# A nanobody against a PadR family transcriptional regulator

The target, a PadR family transcriptional regulator from Mycoplasmatota: MNTQMKKGIVELCIMKLIQHKKSSTFEILSKMKNLEVSENTIYPILRRLYSDGFLKQEKANNEVGAPRKYYDLTDRGLEQLNLLMGEWEEFTHSVNQILKGENHE

The starting nanobody (both chains are numbered sequentially): QVQLQESGGGLVQPGGSLRLSCAASGSVSRIKRMGWYRQVPGKERELVATISKLGTTLFADSARGRFTISRGNAKNTVYLQMNNLKPEDTAVYYCWSLVSVRPDDETWGQGTQVTVSS

Structure prediction before any mutation:
Amino acid sequence: MNTQMKKGIVELCIMKLIQHKKSSTFEILSKMKNLEVSENTIYPILRRLYSDGFLKQEKANNEVGAPRKYYDLTDRGLEQLNLLMGEWEEFTHSVNQILKGENHE
Amino acid sequence: QVQLQESGGGLVQPGGSLRLSCAASGSVSRIKRMGWYRQVPGKERELVATISKLGTTLFADSARGRFTISRGNAKNTVYLQMNNLKPEDTAVYYCWSLVSVRPDDETWGQGTQVTVSS
Repeated sequence: MNTQMKKGIVELCIMKLIQHKKSSTFEILSKMKNLEVSENTIYPILRRLYSDGFLKQEKANNEVGAPRKYYDLTDRGLEQLNLLMGEWEEFTHSVNQILKGENHE
Repeated sequence: QVQLQESGGGLVQPGGSLRLSCAASGSVSRIKRMGWYRQVPGKERELVATISKLGTTLFADSARGRFTISRGNAKNTVYLQMNNLKPEDTAVYYCWSLVSVRPDDETWGQGTQVTVSS
């Protein structure tokens, strides 16, 4: 899988994880570990999702210390995730039919 | 062409329940996802809940835990079970479907009014 395709899949996974539960960067990195995705890939995606208006940041702090930032989806982000999930489901269904050798020839 | 027909809206008291139904007709084999959006006057239409052919669901935070979405056996009908309704759930509810992988292939129903009022 080339780097561009992998970034699209990683973006979808990040948005779905956040949709399920608003998450800190640390939590996202931890949940993404099985996909062997580095911080160097995840941080730019989070920054872009935030700047594009798909994510919002919340601080969970009551003190001056090192406040922890959490990401949540905006309404625009939820709409984008809904569309991306549809595209992914169609794509994976088509790939799986080819890999299973179903009667398409 | 896909056409969507909603039913089940109405007036209900706070804490009550309603079940919305949406029946799809036409080129239904092309439908990838179906679901519900709602619109309060003066605001943009917002996602409430969606479901895929495989049963994968997506909920807005306002609906999570109170609403459930399901498909009928023929998978041409989608249901929204709304429990513990609140006045802020008052809106026009639109059935929605995604046909193909492009956003431009969305189809909308005509809407059904849900009113939560004492």

All structures and shifts in binding described here are computed, and none has been confirmed by measurement.

## S to R at position 52, P to L at position 103

The binder's S52, in CDR2, hydrogen-bonds to target E89, while P103, in CDR3, makes no steady contact. Replacing both is predicted to compromise affinity. No reliable bound arrangement emerges, so although arginine could in principle pair with glutamate, nothing shows it doing so. The starting design remains the incumbent, the best so far.

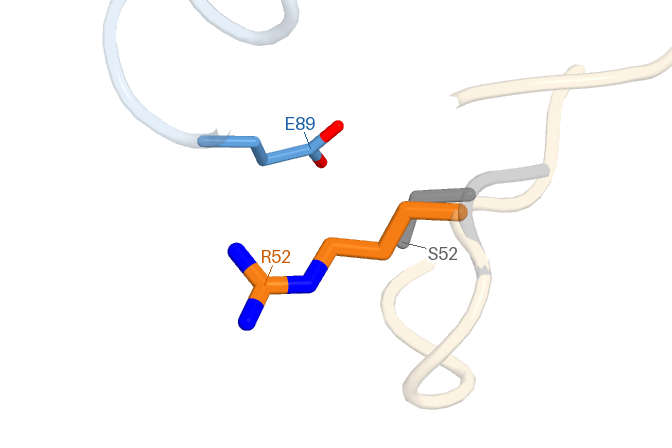
S to R at position 52 near target E89, with the old side chain gray, the new one orange and target residues blue. Dashes in these pictures mark polar contacts in a single prediction; the description keeps to bonds found in a majority of the models.

## S to T at position 52, V to Y at position 101

This step exchanges the serine bonded to target E89 and a CDR3 valine with no steady partner. The new sequence is modelled to bind more loosely and is dropped. Its placement is uncertain, and either added bulk could be responsible.

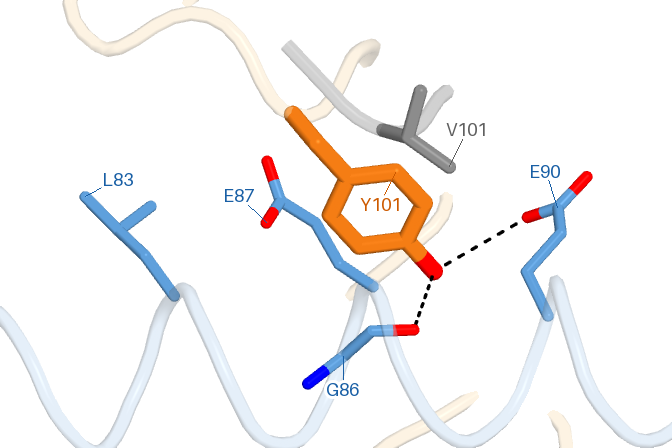
V to Y at position 101, with target L83, G86, E87 and E90.

## K to N at position 32, S to G at position 52

The binder's K32, in CDR1, rests against target E90, and S52 bonds to E89. The predicted effect of changing both is favorable, and the pair enters the incumbent. N32 lies against target G86 and hydrogen-bonds to its backbone, while G52 only grazes E89. A glycine in the target helix leaves backbone accessible to a short polar side chain, and losing the serine may allow a closer approach. Neither change can be credited alone.

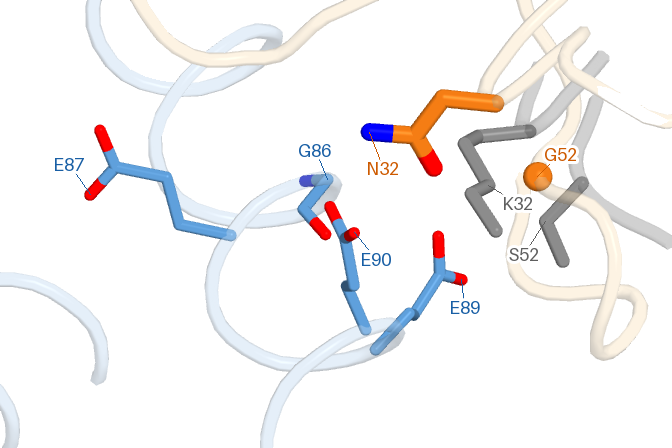
K to N at position 32 and S to G at position 52, with target G86, E87, E89 and E90.

## R to S at position 102

The binder's R102, in CDR3, has no lasting contact with the target. Carrying serine instead, the design is probably a stronger binder and becomes the incumbent. S102 finds no partner either, but the backbone of binder L54 gains a hydrogen bond to target E89. The effect appears indirect, and local contacts do not explain it.

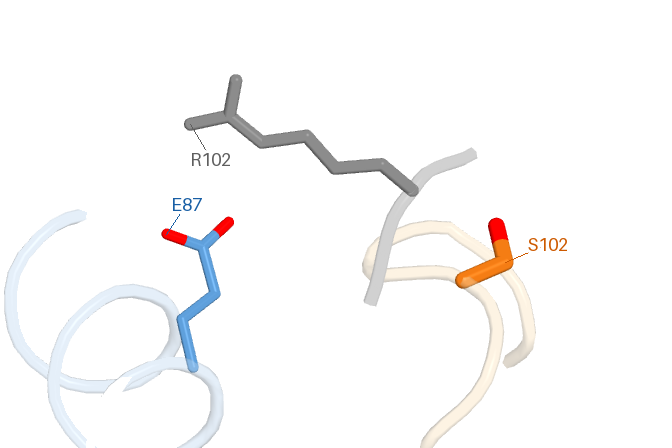
R to S at position 102, with target E87.

## T to S at position 50, L to V at position 58

Both changes shorten CDR2 side chains. T50 hydrogen-bonds to and presses against target N82, while L58 nestles among target Q19, L78, L81, N82 and M85. Predicted affinity goes down, and the incumbent stands.

S50 keeps the hydrogen bond but loses the packing, and V58 reaches only L78 and L81. Binder T56 shifts its packing from target E89 to M85, and the L54 backbone bond disappears. The smaller pair probably underfills this surface.

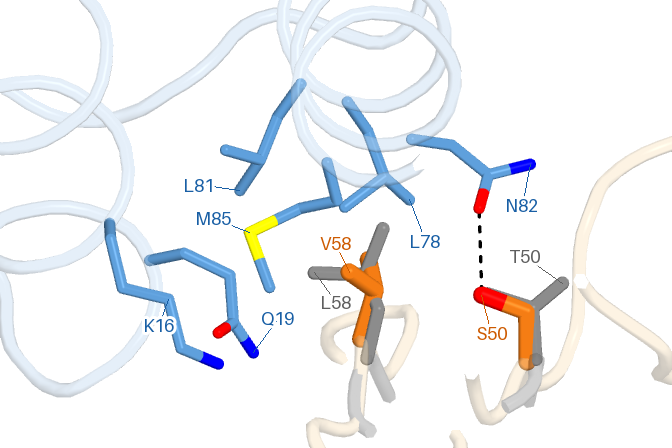
T to S at position 50 and L to V at position 58, with target K16, Q19, L78, L81, N82 and M85.

## G to R at position 52, L to V at position 58

The binder's G52 just brushes target E89, and L58 covers the patch around L78, L81 and M85. The double change is expected to compromise affinity severely and is discarded. The complex cannot be modelled with confidence. Valine at 58 still allowed a defined complex in the previous step, which casts suspicion on the bulky arginine without isolating it.

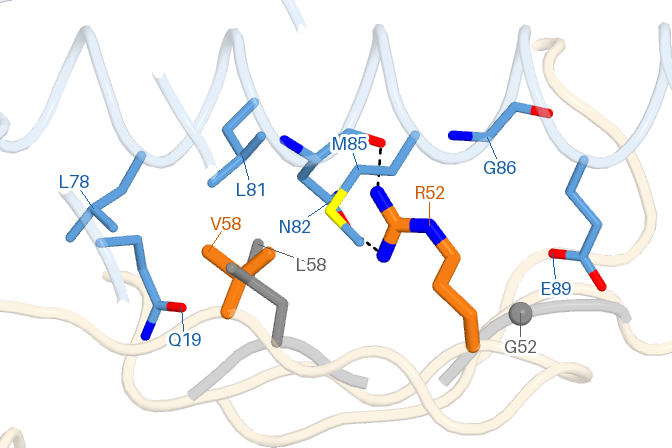
G to R at position 52 and L to V at position 58, with target Q19, L78, L81, N82, M85, G86 and E89.

## T to H at position 50, G to T at position 52

Here the threonine bonded to target N82 becomes a ring, and the glycine beside E89 gains a branched side chain. This sequence is predicted to bind much more loosely and is set aside. With no dependable structure, crowding at either position is only an inference.

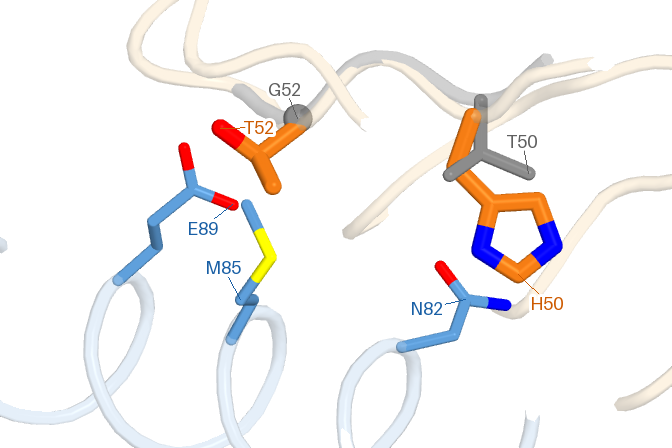
T to H at position 50 and G to T at position 52, laid onto the earlier design's pose, with target N82, M85 and E89.

## T to L at position 56

The binder's T56, in CDR2, lies against target E89 and hydrogen-bonds to it through both backbone and side chain. The computed effect of leucine is favorable, and it joins the incumbent. L56 gives up the side-chain bond, keeps the backbone bond and packs against both M85 and E89. Nonpolar contact with methionine and the stem of glutamate plausibly outweighs an exposed hydrogen bond, for which water competes.

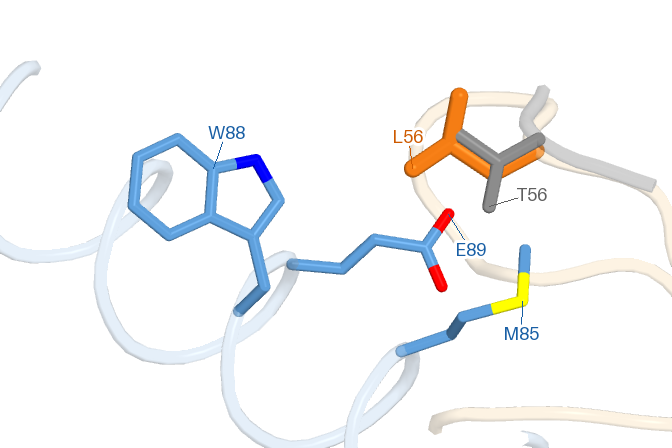
T to L at position 56, with target M85, W88 and E89.

## T to I at position 50, F to G at position 59

The binder's T50 bonds to target N82, and the backbone of F59 bonds to Q19. With both replaced, the design is probably a far weaker binder and is not kept. No convincing complex forms in the model. Isoleucine lacks the hydroxyl that N82 pairs with, and glycine may loosen the strand facing Q19; their contributions cannot be separated.

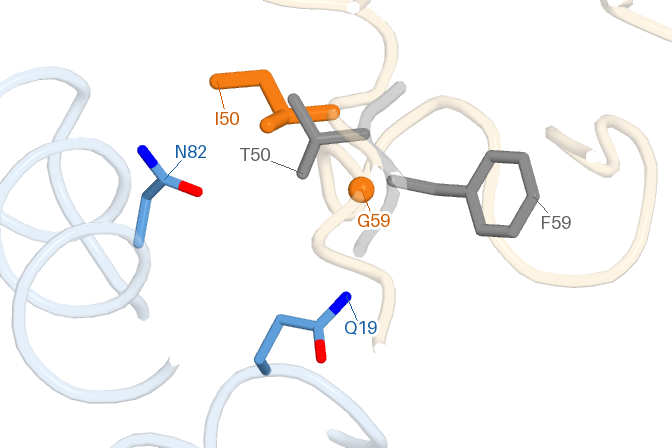
T to I at position 50 and F to G at position 59, with target Q19 and N82.

## R to H at position 33

The binder's R33, in CDR1, hydrogen-bonds to target N82, lies across M85 and G86, and forms a salt bridge with E89. Predicted affinity falls sharply with histidine, so arginine stays. H33 makes only glancing contact with N82 and G86. Shorter and mostly uncharged, it apparently cannot span these turns of the target helix.

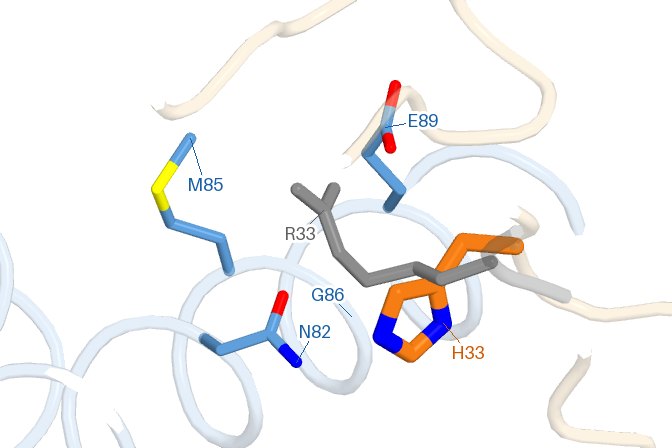
R to H at position 33, with target N82, M85, G86 and E89.

## R to G at position 33

This change removes the side chain linking target N82, M85, G86 and E89. It is predicted to compromise affinity heavily, and the incumbent is retained. The model no longer settles on a binding position. Together with the histidine result, this suggests that arginine's reach and charge anchor the interface.

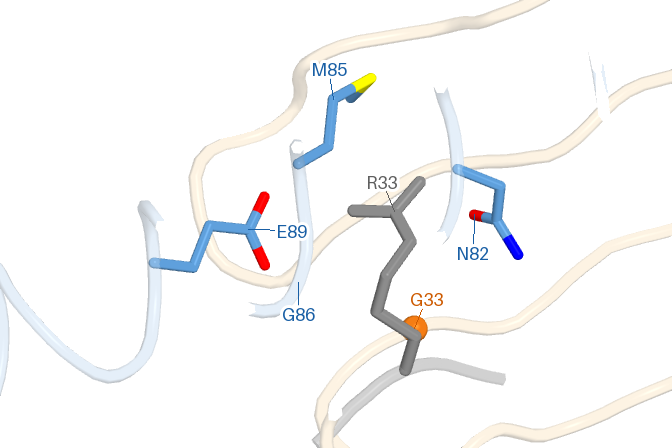
R to G at position 33, with target N82, M85, G86 and E89.

## L to Y at position 58

The binder's L58 sits among target Q19, L78, L81, N82 and M85. The sequence containing tyrosine is modelled to bind far more loosely and is rejected. Its placement is unresolved, but a long, rigid ring may not fit the space that leucine fills.

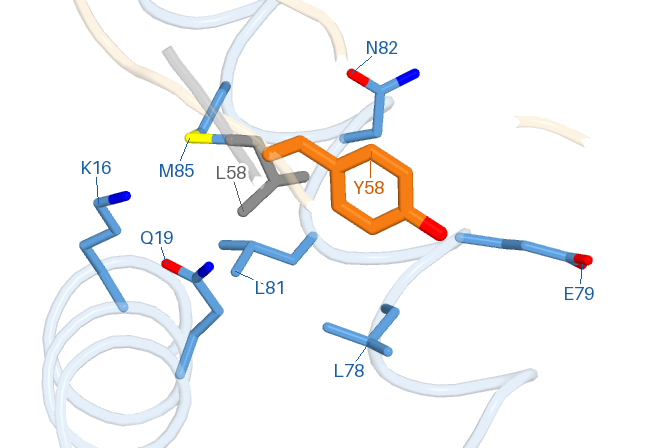
L to Y at position 58, with target K16, Q19, L78, E79, L81, N82 and M85.

## G to D at position 55

The binder's G55, in CDR2, has only a faint contact with target E89. The predicted effect of aspartate is roughly neutral, and the incumbent is unchanged. D55 stays at the margin of E89, which may be why its like charge is tolerated. Elsewhere, binder N32 gains a hydrogen bond to target E90 while L56 loses touch with M85, shifts that may offset each other.

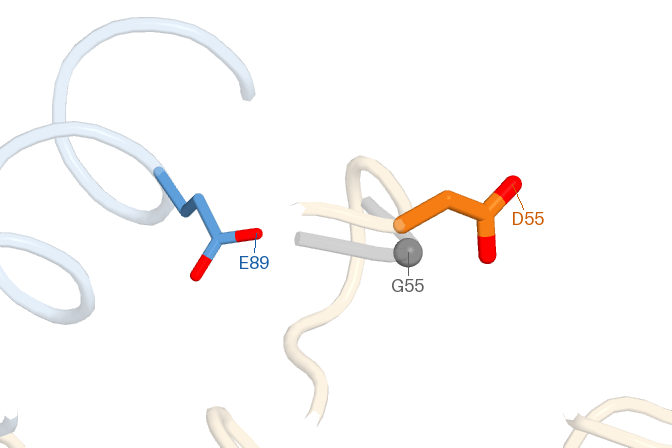
G to D at position 55, with target E89.

## L to Q at position 56, L to D at position 58

The binder's L56 covers target M85 and E89, and L58 covers the adjoining patch around L78 and L81. Carrying polar residues at both, the design is probably a much weaker binder and goes no further. No trustworthy arrangement is found. Burying polar groups, especially a carboxylate, against nonpolar side chains would be costly, though neither change is tested alone.

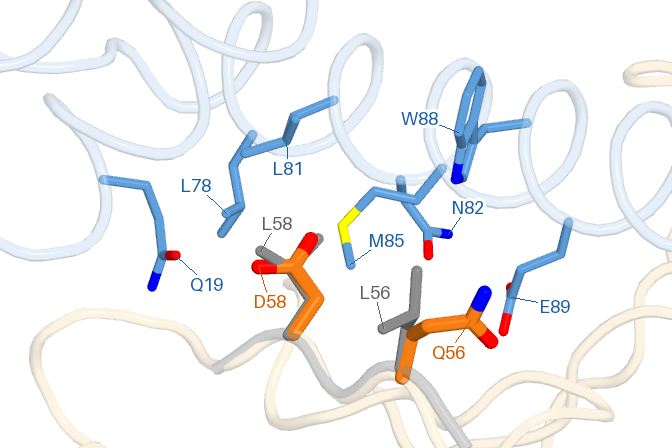
L to Q at position 56 and L to D at position 58, laid onto the earlier design's pose, with target Q19, L78, L81, N82, M85, W88 and E89.

## L to D at position 56, P to A at position 103

In the incumbent, L56 lies on target M85 and E89, with a backbone bond to the latter, and P103 now rests on target L83. Predicted affinity for the double variant goes down, and it is dropped.

D56 still touches M85 but loses the backbone bond and brings negative charge close to E89, while A103 has no steady contact. The wider interface rearranges: binder L54 loses its bond to E89 and K53 leaves target H93, while Y37 gains a bond to target N82. Repulsion and lost packing may both contribute.

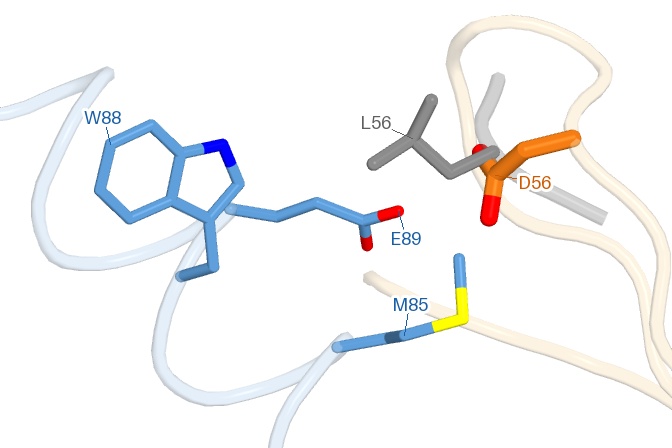
L to D at position 56, with target M85, W88 and E89.

## L to R at position 58

This step puts a long, charged side chain in place of the leucine contacting target Q19, L78, L81, N82 and M85. It is expected to compromise affinity greatly, so leucine stays. The model offers no credible complex. Alongside the valine, tyrosine and aspartate variants, this suggests a site selective for both size and nonpolar character.

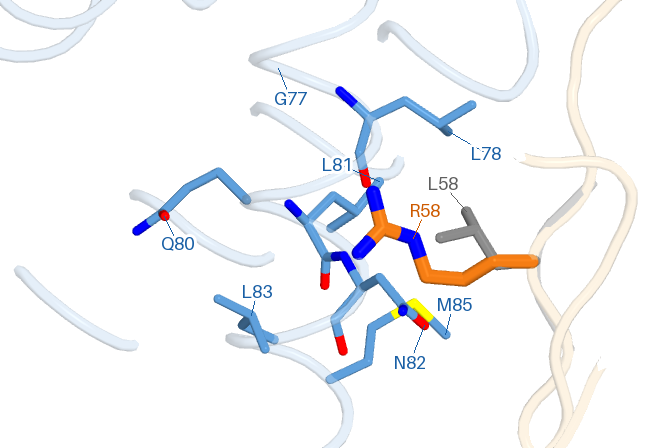
L to R at position 58, laid onto the earlier design's pose, with target L78, L81, N82 and M85 among the residues drawn.

## G to N at position 52, L to R at position 54

The binder's G52 skims target E89, while L54, also in CDR2, packs against E89 and T92 and bonds to E89 through its backbone. The sequence containing both changes is predicted to bind much more loosely and is not adopted. Its bound geometry is uncertain. Asparagine may crowd position 52, or arginine may disturb the packing at 54.

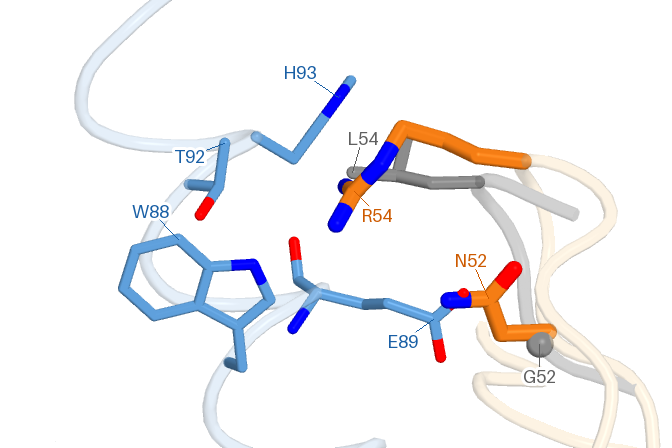
G to N at position 52 and L to R at position 54, laid onto the earlier design's pose, with target W88, E89, T92 and H93.

## The resulting design

The best design overall: QVQLQESGGGLVQPGGSLRLSCAASGSVSRINRMGWYRQVPGKERELVATIGKLGLTLFADSARGRFTISRGNAKNTVYLQMNNLKPEDTAVYYCWSLVSVSPDDETWGQGTQVTVSS

It carries K to N at position 32, S to G at position 52, R to S at position 102 and T to L at position 56. It is predicted to bind far better than the start, with moderate confidence in the modelled interface.

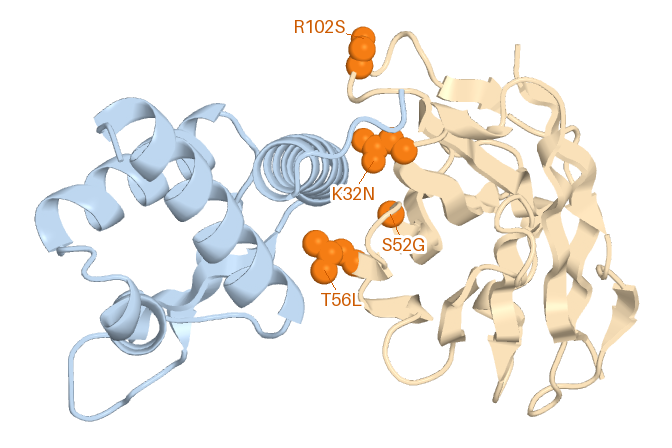
The final complex, with the target pale blue, the binder pale orange and side chains that differ from the start as orange spheres.

## What the target wants from a binder

The predictions favor a binder that follows the target helix from L78 to H93 and reaches across to K16 and Q19. The clearest preferences are arginine at binder position 33, linking target N82 to E89, and leucine at 58, filling the patch around L78, L81 and M85. Leucine at 56 extends the nonpolar cover over M85.

On less direct evidence, they favor threonine at 50 against target N82, and asparagine at 32 near G86 together with glycine at 52. Serine is preferred to arginine at 102, for unclear reasons. Backbone bonds from binder positions 54 and 56 to E89, and from 57 and 59 to K16 and Q19, support the modelled fit.

The predictions argue against shortening position 33, or putting a ring or charge at 58. From paired changes, they also caution against bulk at 52, a smaller residue at 58 and an acid at 56. Acidity is tolerated at the peripheral position 55, and the target's own acidity does not make added arginines a dependable gain.